# Fitting an antibody to the helices and strands of a DUF3567 protein

How does one binder satisfy a surface that is greasy in some places and polar in others? This site, on a DUF3567 domain-containing protein from unclassified Betaproteobacteria, combines hydrophobic helices with strands that mix leucines, charged side chains and exposed backbone. Covering the nonpolar parts can pay, but burying a polar group without a partner has a cost.

The target sequence: MNVVFNSPYYQVLEYPEFNAFELVNHTRSTGALIQGEMASVLRANLQNLFAVDPTGEDVDEMIGGYEALMNLPVRYH

The starting antibody Fv: VH: EVKLQESGPSLVKPSQTLSLTCSVTGDSISSNLGSWIRQFPGNRLEYMGFVLPGGLTYYNPSLKSRISITRDTSKNQYYLDLNSVTTEDTAVYYCANNNLDYWGQGTTVTVSS VL: DIELTQSPATLSVTPGNSVSISCRASQSLGFPNREITLFWYQQKSHESPRLLIKYNTELESGIPSRFSGSGSGTDFTLSINSVETEDLAVYFCQQSLITLATFGGGTKLEIK

The two are predicted to dock like this:
Amino acid sequence: MNVVFNSPYYQVLEYPEFNAFELVNHTRSTGALIQGEMASVLRANLQNLFAVDPTGEDVDEMIGGYEALMNLPVRYH
Amino acid sequence: EVKLQESGPSLVKPSQTLSLTCSVTGDSISSNLGSWIRQFPGNRLEYMGFVLPGGLTYYNPSLKSRISITRDTSKNQYYLDLNSVTTEDTAVYYCANNNLDYWGQGTTVTVSS
Amino acid sequence: DIELTQSPATLSVTPGNSVSISCRASQSLGFPNREITLFWYQQKSHESPRLLIKYNTELESGIPSRFSGSGSGTDFTLSINSVETEDLAVYFCQQSLITLATFGGGTKLEIK
């Protein structure tokens, strides 16, 4: 499990073993698990974005496009 | 109160394209995910796919080469196109929201010559 | 992809008795620090599915307390205590741990 990005608004976790990402909406305390073809698309988009040294706001804007998927409550310990 | 309503033809011939519309009232689709689900004779449910606000889609791999899900925010509608249909595509077609807690009433589509 | 296997396919019950419906997943639905993404639906004749239970155990608003969900890992159960005649329906489990939601094959509850 790798933390790819973390801001006050979103967190992106990568699970290389499962070819998966986890997207977390900190504001709503919800998330989504992304696998398969959508994970491949997300990976390519992240790679393109980080290739140009983005601001945190640039990354938040891109992850925000997936917000409608982030409906799964996150459990805190 | 959010309400979803499917519309489209009830009979489609084999090899043609099935096209359905989902009209949403009581909320804007601008920030929501829209889903399509179908129910075959015998009750089996199959999740077909979804479309995100930015137009990004995810499709059931079994349908990937034949399915297209789109949206029009100005009309507050989602659309389903399923190409090259066969009699095995005969089903009740539902649209639903991202939590699957609001479903349309369903529209029956028969594929028959 | 996650297969869900429901059993039994058909269940007959006398009103007032209790029943259990099983849903087995092809892989664990547990993910660290996450709610279990298993849901139960009721579908009456000529109606669309109605959400009963969300996140395995949370009763949807307006659903009678005689319905409950339990289980963990790969094995989940919908319980209906003191079945009533209006409970005649087909019941489905559904998972959304992964992006593609899948449904169980359904369990038809008949009232004697």

All structures and outcomes here come from computer prediction, not from lab measurement. Numbering runs sequentially along each chain, and antibody residues are labeled heavy or light. Each round edits the incumbent, the best design so far, and is judged against it.

## The helical patch and the strand edge

Round 1 pairs heavy L52R with light L97I and ranks far worse. Heavy L52, in CDR-H2, had rested on target Y66 and L69, and light L97, in CDR-L3, on target L33. The variant cannot be placed reliably. A charge on that hydrophobic helical patch is a plausible cause, though the two edits are not separated.

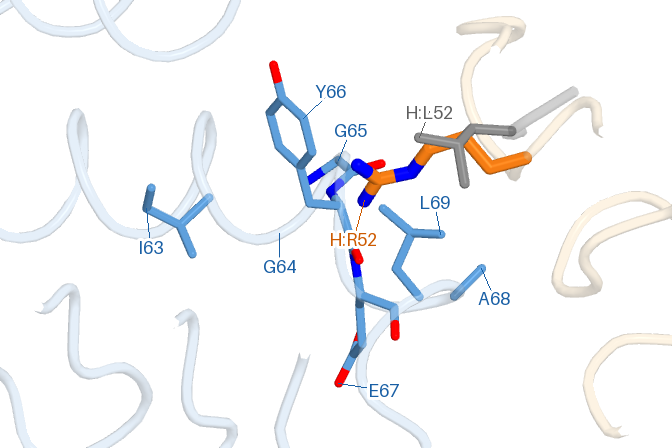
Heavy L52R laid onto the earlier pose near target Y66 and L69, with the old side chain gray, the new one orange and target residues blue. Dashes in these pictures mark polar contacts in a single prediction; the description keeps to bonds found in a majority of the models.

Round 2, with heavy F50Y, heavy L56M and light L97Y, ranks worse. In the incumbent, heavy F50 covers target M38 and L69, while heavy L56 meets target Y66. The new binding mode is uncertain, so we can only suspect that a hydroxyl at heavy 50 sits poorly between two nonpolar side chains.

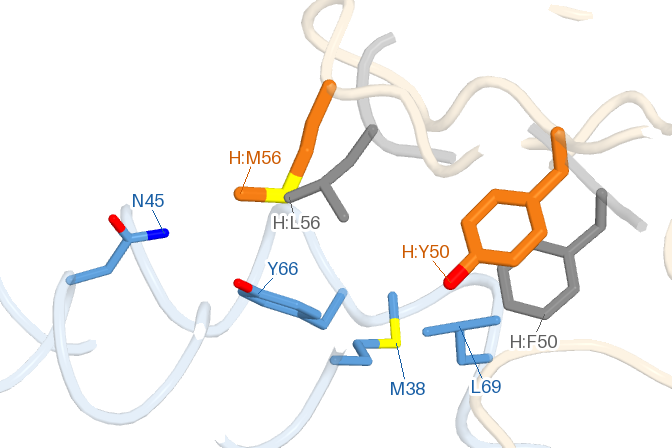
Heavy F50Y and L56M with target M38, Y66 and L69.

The combination of light F31M, T37V and Y55F in round 3 is computed to be unfavorable. Light F31 had touched target Y15 and L33, and light T37 target L72. Light Y55, in CDR-L2, lay against target L72 and P73 and hydrogen-bonded to the target's N71 backbone. Phenylalanine lacks the hydroxyl for that bond, but with no dependable pose this explanation stays tentative.

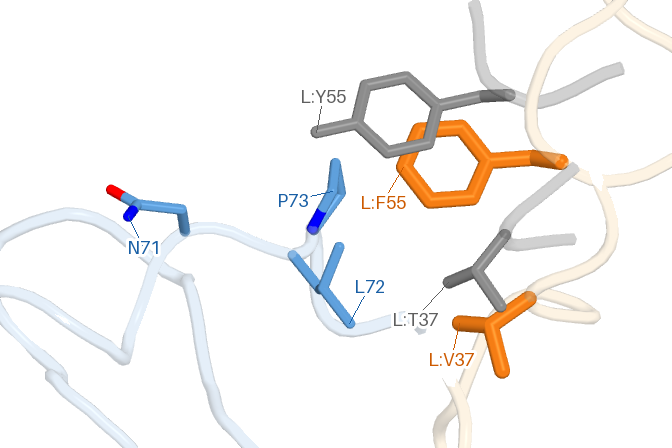
Light Y55F and T37V beside target N71, L72 and P73.

## The light loops over the strands

Round 4 tries light L38F and L97F and ranks about level. Light 38 makes no lasting target contact as either residue. The ring at light 97 keeps target L33 and reaches Q35, but light N33 loses its backbone bond to target R75, and light R34 leaves target L72. Gains and losses may cancel.

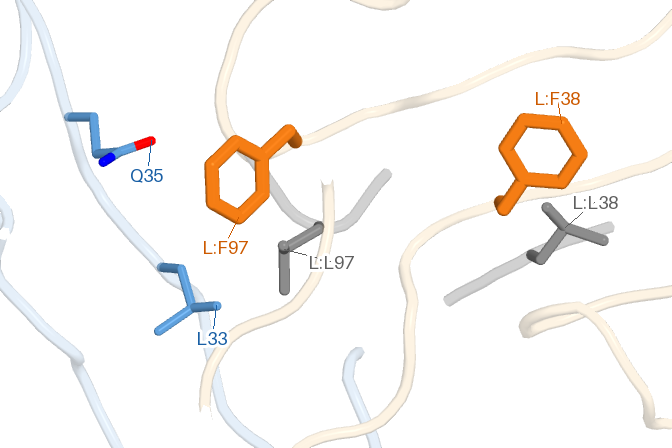
Light L97F and L38F, shown with target L33 and Q35.

In round 5, light R34Y with light L97Y ranks better and becomes the incumbent. Light R34, in CDR-L1, had a salt bridge to target E22 and contact with L72. Tyrosine trades the bridge for a hydrogen bond and lies across target E22, G31, L72 and V74. Light Y97 simply retains target L33, while light Y55 loses its hydrogen bond. The likelier contributor is light Y34, whose ring covers nonpolar surface while its hydroxyl can serve the acid.

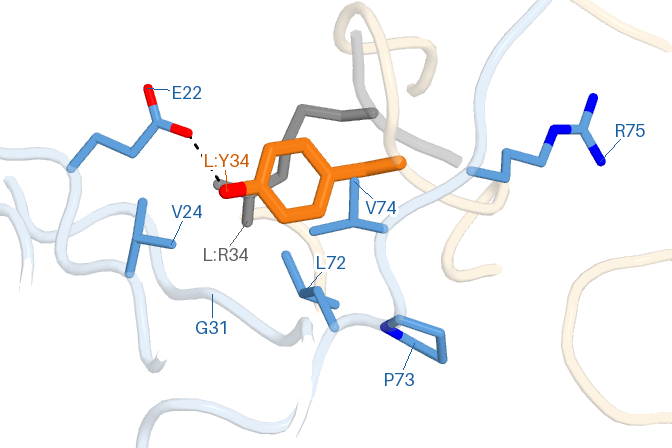
Light R34Y among target E22, G31, L72 and V74.

Heavy N32I, heavy L56Y and light F31L make up round 6, which ranks worse. Heavy 32 still only grazes target A68, and heavy 56 still meets Y66 of the target. Light 31 gives up its contact with target Y15 for a glancing one with L33, and light E35 loses a salt bridge to target R75. The cost may lie in this looser CDR-L1.

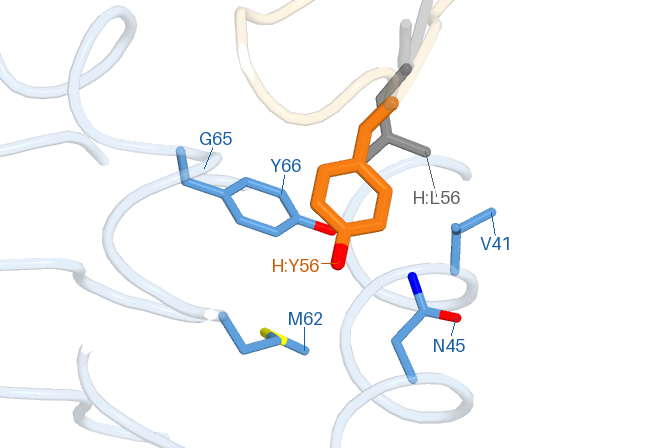
Heavy L56Y near target V41, G65 and Y66.

Round 7 brings heavy L33M, light Y34L and light E35P, and is computed to be strongly unfavorable. The replaced residues had engaged, respectively, target L69, the surface around E22, and R75. No reliable pose emerges. Leucine cannot hydrogen-bond through its side chain, and proline removes a charge while constraining the backbone, so several causes are possible.

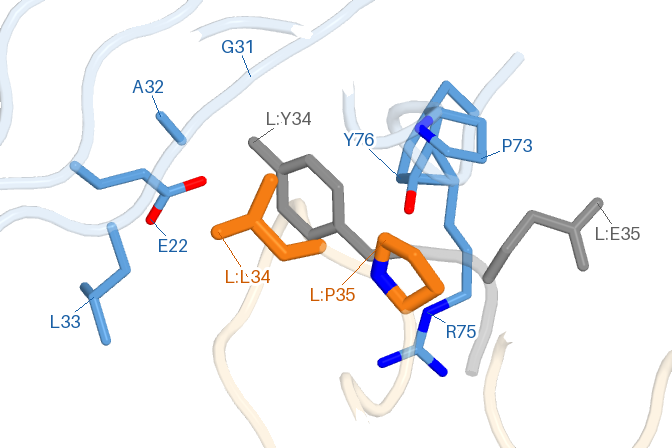
Light Y34L and E35P with target E22, G31, P73 and R75.

## The polar rim and its neighbors

Round 8 combines heavy S31R, light N33R and light T37A. It is computed to be favorable, and all three carry forward. Heavy 31, in CDR-H1, goes from brushing target A68 to a salt bridge with E67. Light 33 keeps its backbone bond to target R75 and adds a salt bridge to E22, while light A37 draws back from target L72.

Elsewhere, light Y34 bonds through its backbone to target R75, light Y55 regains its bond to target N71, and light T99 meets target I34. Heavy P53 leaves target A68, and light E35 loses its salt bridge. Pairing arginines with the target's acids plausibly helps, but the credit cannot be divided.

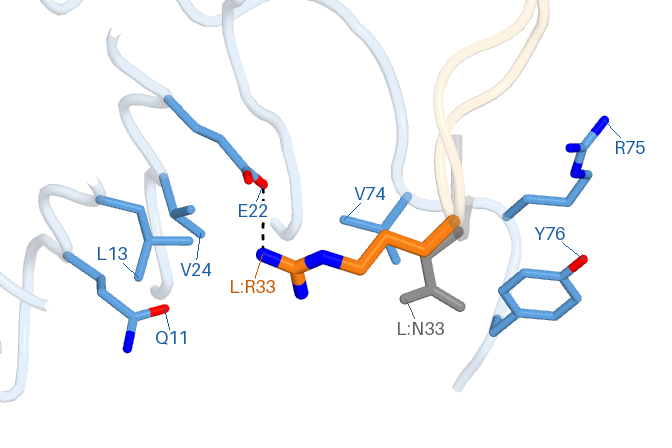
Light N33R near target E22, V74 and R75.

With heavy F50Y, heavy L52Y and light Y34R, round 9 ranks far worse. Both heavy residues had covered target L69, and light Y34 had spanned target E22 to V74. The prediction settles on no clear arrangement. As in rounds 1 and 2, polar groups at heavy 50 or 52 accompany that uncertainty, hinting that the patch prefers plain hydrocarbon.

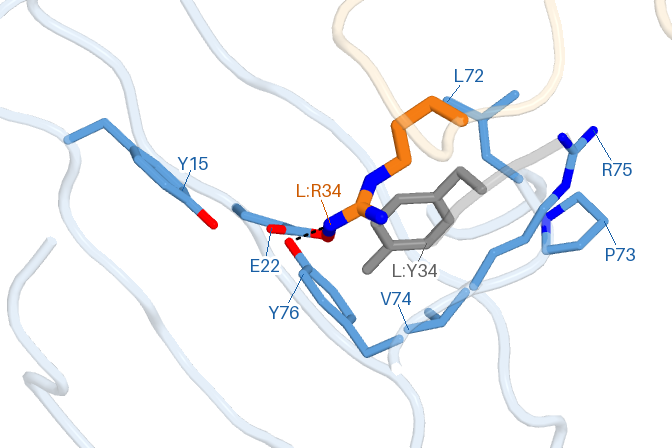
Light Y34R with target E22, L72 and V74.

Round 10 makes light Y34R alongside light T99N and ranks worse. Light R34 forms a salt bridge to target E22 and keeps L72 and V74, but loses G31, and light R33 loses its own bridge to that acid. The adjacent arginines may be competing. Light 99 trades contact with target I34 for a hydrogen bond to the Q35 backbone. Together with round 5, this suggests that tyrosine suits light 34 better than arginine.

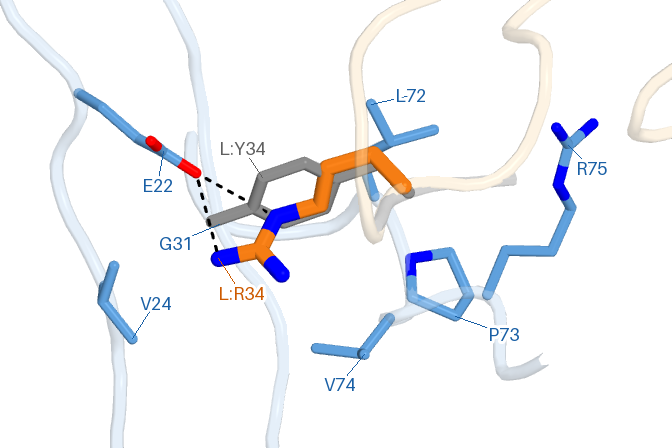
Light Y34R amid target E22, G31, L72 and V74.

Next, round 11 introduces heavy Y58N, light T99D and light L100I, ranks better, and takes over as incumbent. Heavy 58 still touches target M38 despite shrinking, and light 100 stays off the target. Light D99 leaves target I34 to nestle against Q35 and hydrogen-bond to its backbone, while light I98 gains target L33. A snugger CDR-L3 may explain the gain. Asparagine also bonded to that backbone in round 10, so the bond alone guarantees nothing.

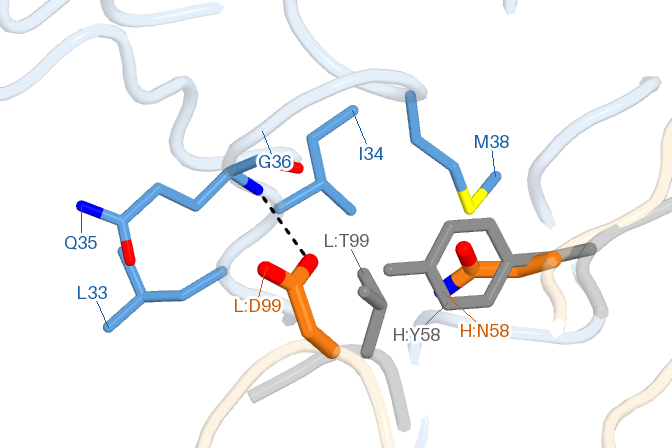
Light T99D and heavy Y58N with target I34, Q35 and M38.

## The helix face and the periphery

Round 12, heavy L33Q plus heavy F50M, is computed to be unfavorable. Both original residues pressed on target L69. Heavy Q33 only skims it and A68, while heavy M50 holds just target M38. Light Y97 also loses target L33. Uncovering the helical leucine is the likeliest cost.

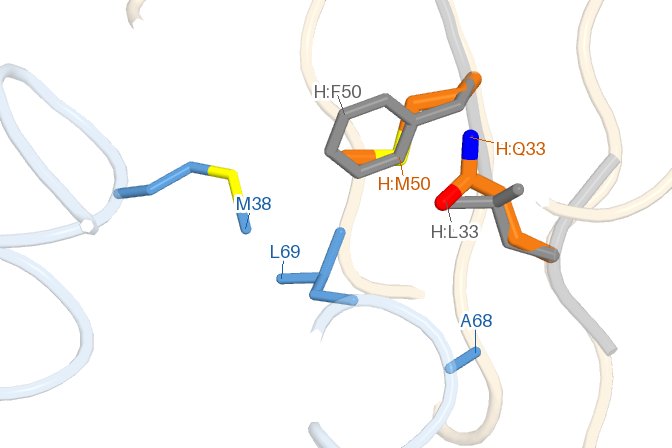
Heavy F50M and L33Q facing target M38, A68 and L69.

Heavy D101E and light G30E leave the ranking essentially unchanged in round 13. Neither position had a stable target contact. Heavy E101, in CDR-H3, still has none, and light E30 merely brushes target R75. A nearby opposite charge seems to add little without a proper salt bridge.

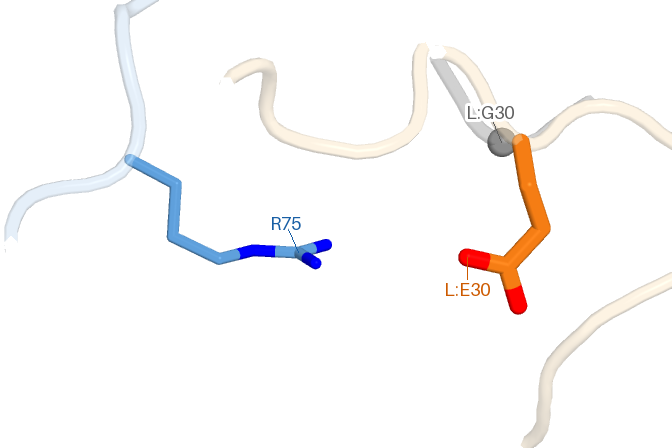
Light G30E beside target R75.

Round 14 repeats light G30E with heavy L56I and ranks about the same. The glutamate again just grazes target R75. Heavy L56 now touches both target M38 and Y66, and isoleucine keeps only Y66, apparently enough at this position.

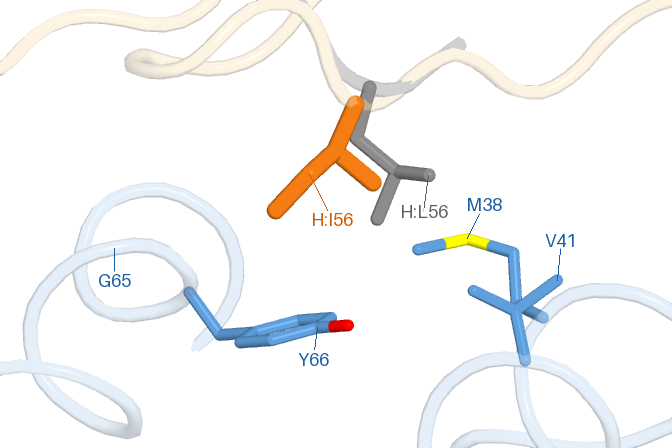
Heavy L56I near target M38 and Y66.

In round 15, heavy L56G, light R33T and light Y34H rank far worse. Glycine abandons target M38 and Y66, and light I98 loses target L33. Yet light H34 reproduces tyrosine's contacts, and light T33 keeps the backbone bond to target R75 while hydrogen-bonding to E22. Stripping heavy 56 is the most visible loss, though similar contacts at light 34 need not be equally good ones.

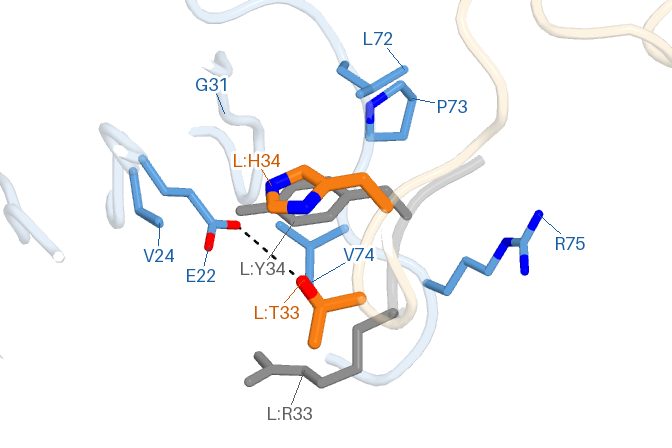
Light Y34H and R33T with target E22, L72, V74 and R75.

## Across the strand surface

Round 16 changes three light residues, R33S, Y34V and Y55E, and is computed to be unfavorable. Light S33 and V34 form new hydrogen bonds with target E22, and light F31 and heavy P53 gain contacts. However, valine no longer covers target E22 or V74, and light E55 retains only target P73, losing L72 and the N71 bond. The added contacts seem not to repay the loss of two aromatic rings.

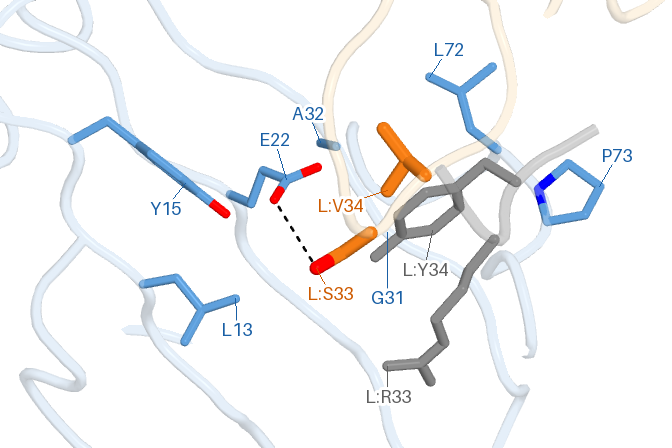
Light Y34V and R33S near target E22, G31 and L72.

Heavy L56I returns with light I98S in round 17, and the result is computed to be roughly neutral. Isoleucine again keeps target Y66 but not M38. Light 98 goes from resting on target L33 and Q35 to scarcely reaching Q35, which suggests that those contacts are dispensable.

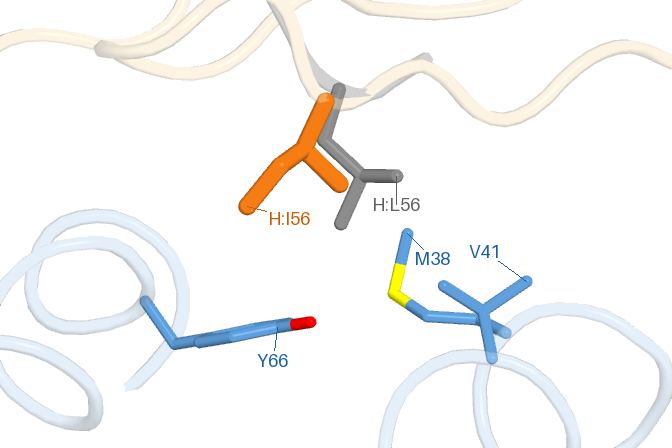
Heavy L56I with target M38, V41 and Y66.

Round 18 joins heavy N98L, light Y34F and light I98N, and ranks worse. Heavy 98 moves from skimming target A68 and N71 to lying on L69, while light N98 nearly lets go of the target. Light F34 adds target V24 and L33 but has no hydrogen bond to E22. Since trimming light 98 was tolerated in round 17, covering that acid without a partner is a reasonable, unproven suspect.

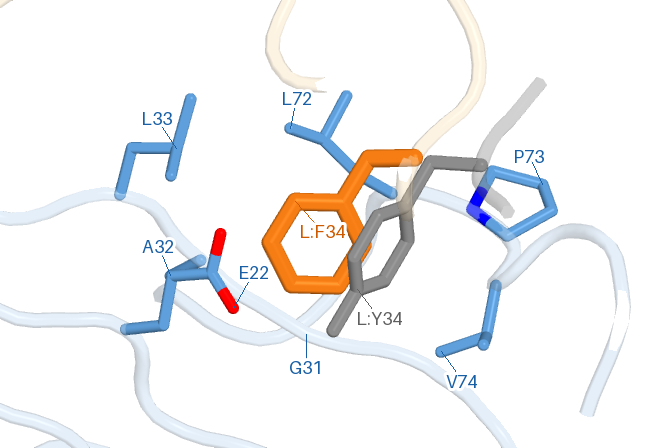
Light Y34F among target E22, L33, L72 and V74.

## The whole interface

The best design is the incumbent from round 11, which ranks far better than the start and has a confidently predicted interface. It carries heavy S31R and Y58N, with light N33R, R34Y, T37A, L97Y, T99D and L100I.

Its sequence: VH: EVKLQESGPSLVKPSQTLSLTCSVTGDSISRNLGSWIRQFPGNRLEYMGFVLPGGLTNYNPSLKSRISITRDTSKNQYYLDLNSVTTEDTAVYYCANNNLDYWGQGTTVTVSS VL: DIELTQSPATLSVTPGNSVSISCRASQSLGFPRYEIALFWYQQKSHESPRLLIKYNTELESGIPSRFSGSGSGTDFTLSINSVETEDLAVYFCQQSYIDIATFGGGTKLEIK

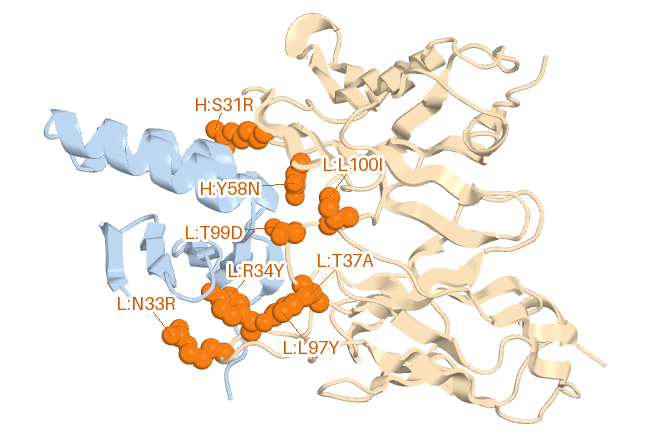
The final complex, with the target pale blue, the binder pale orange and side chains that differ from the start as orange spheres.

What does this target want? The edits came in groups, so the preferences are inferred. On the helices, the predictions favor hydrophobic cover for target M38, Y66 and L69: leucine at heavy 33 and 52, phenylalanine at heavy 50, and leucine or isoleucine at heavy 56. Nearby, heavy K64 pairs with target E37.

On the strands, they favor side chains that both pack and hydrogen-bond. Light Y34 covers target G31, L72 and V74 while satisfying E22, and light Y55 covers target L72 and P73 while bonding to the N71 backbone. Light F31 and Y97 rest on target L33, light D99 engages target Q35, and light R33 and E35 hold target R75 by a backbone bond and a salt bridge, respectively. The arginines at heavy 31 and light 33 arrived with a gain, but their salt bridges do not persist in the final model.

The predictions argue against polar groups at heavy 33, 50 or 52, glycine at heavy 56, and replacing the tyrosine at light 34 or 55, even with phenylalanine.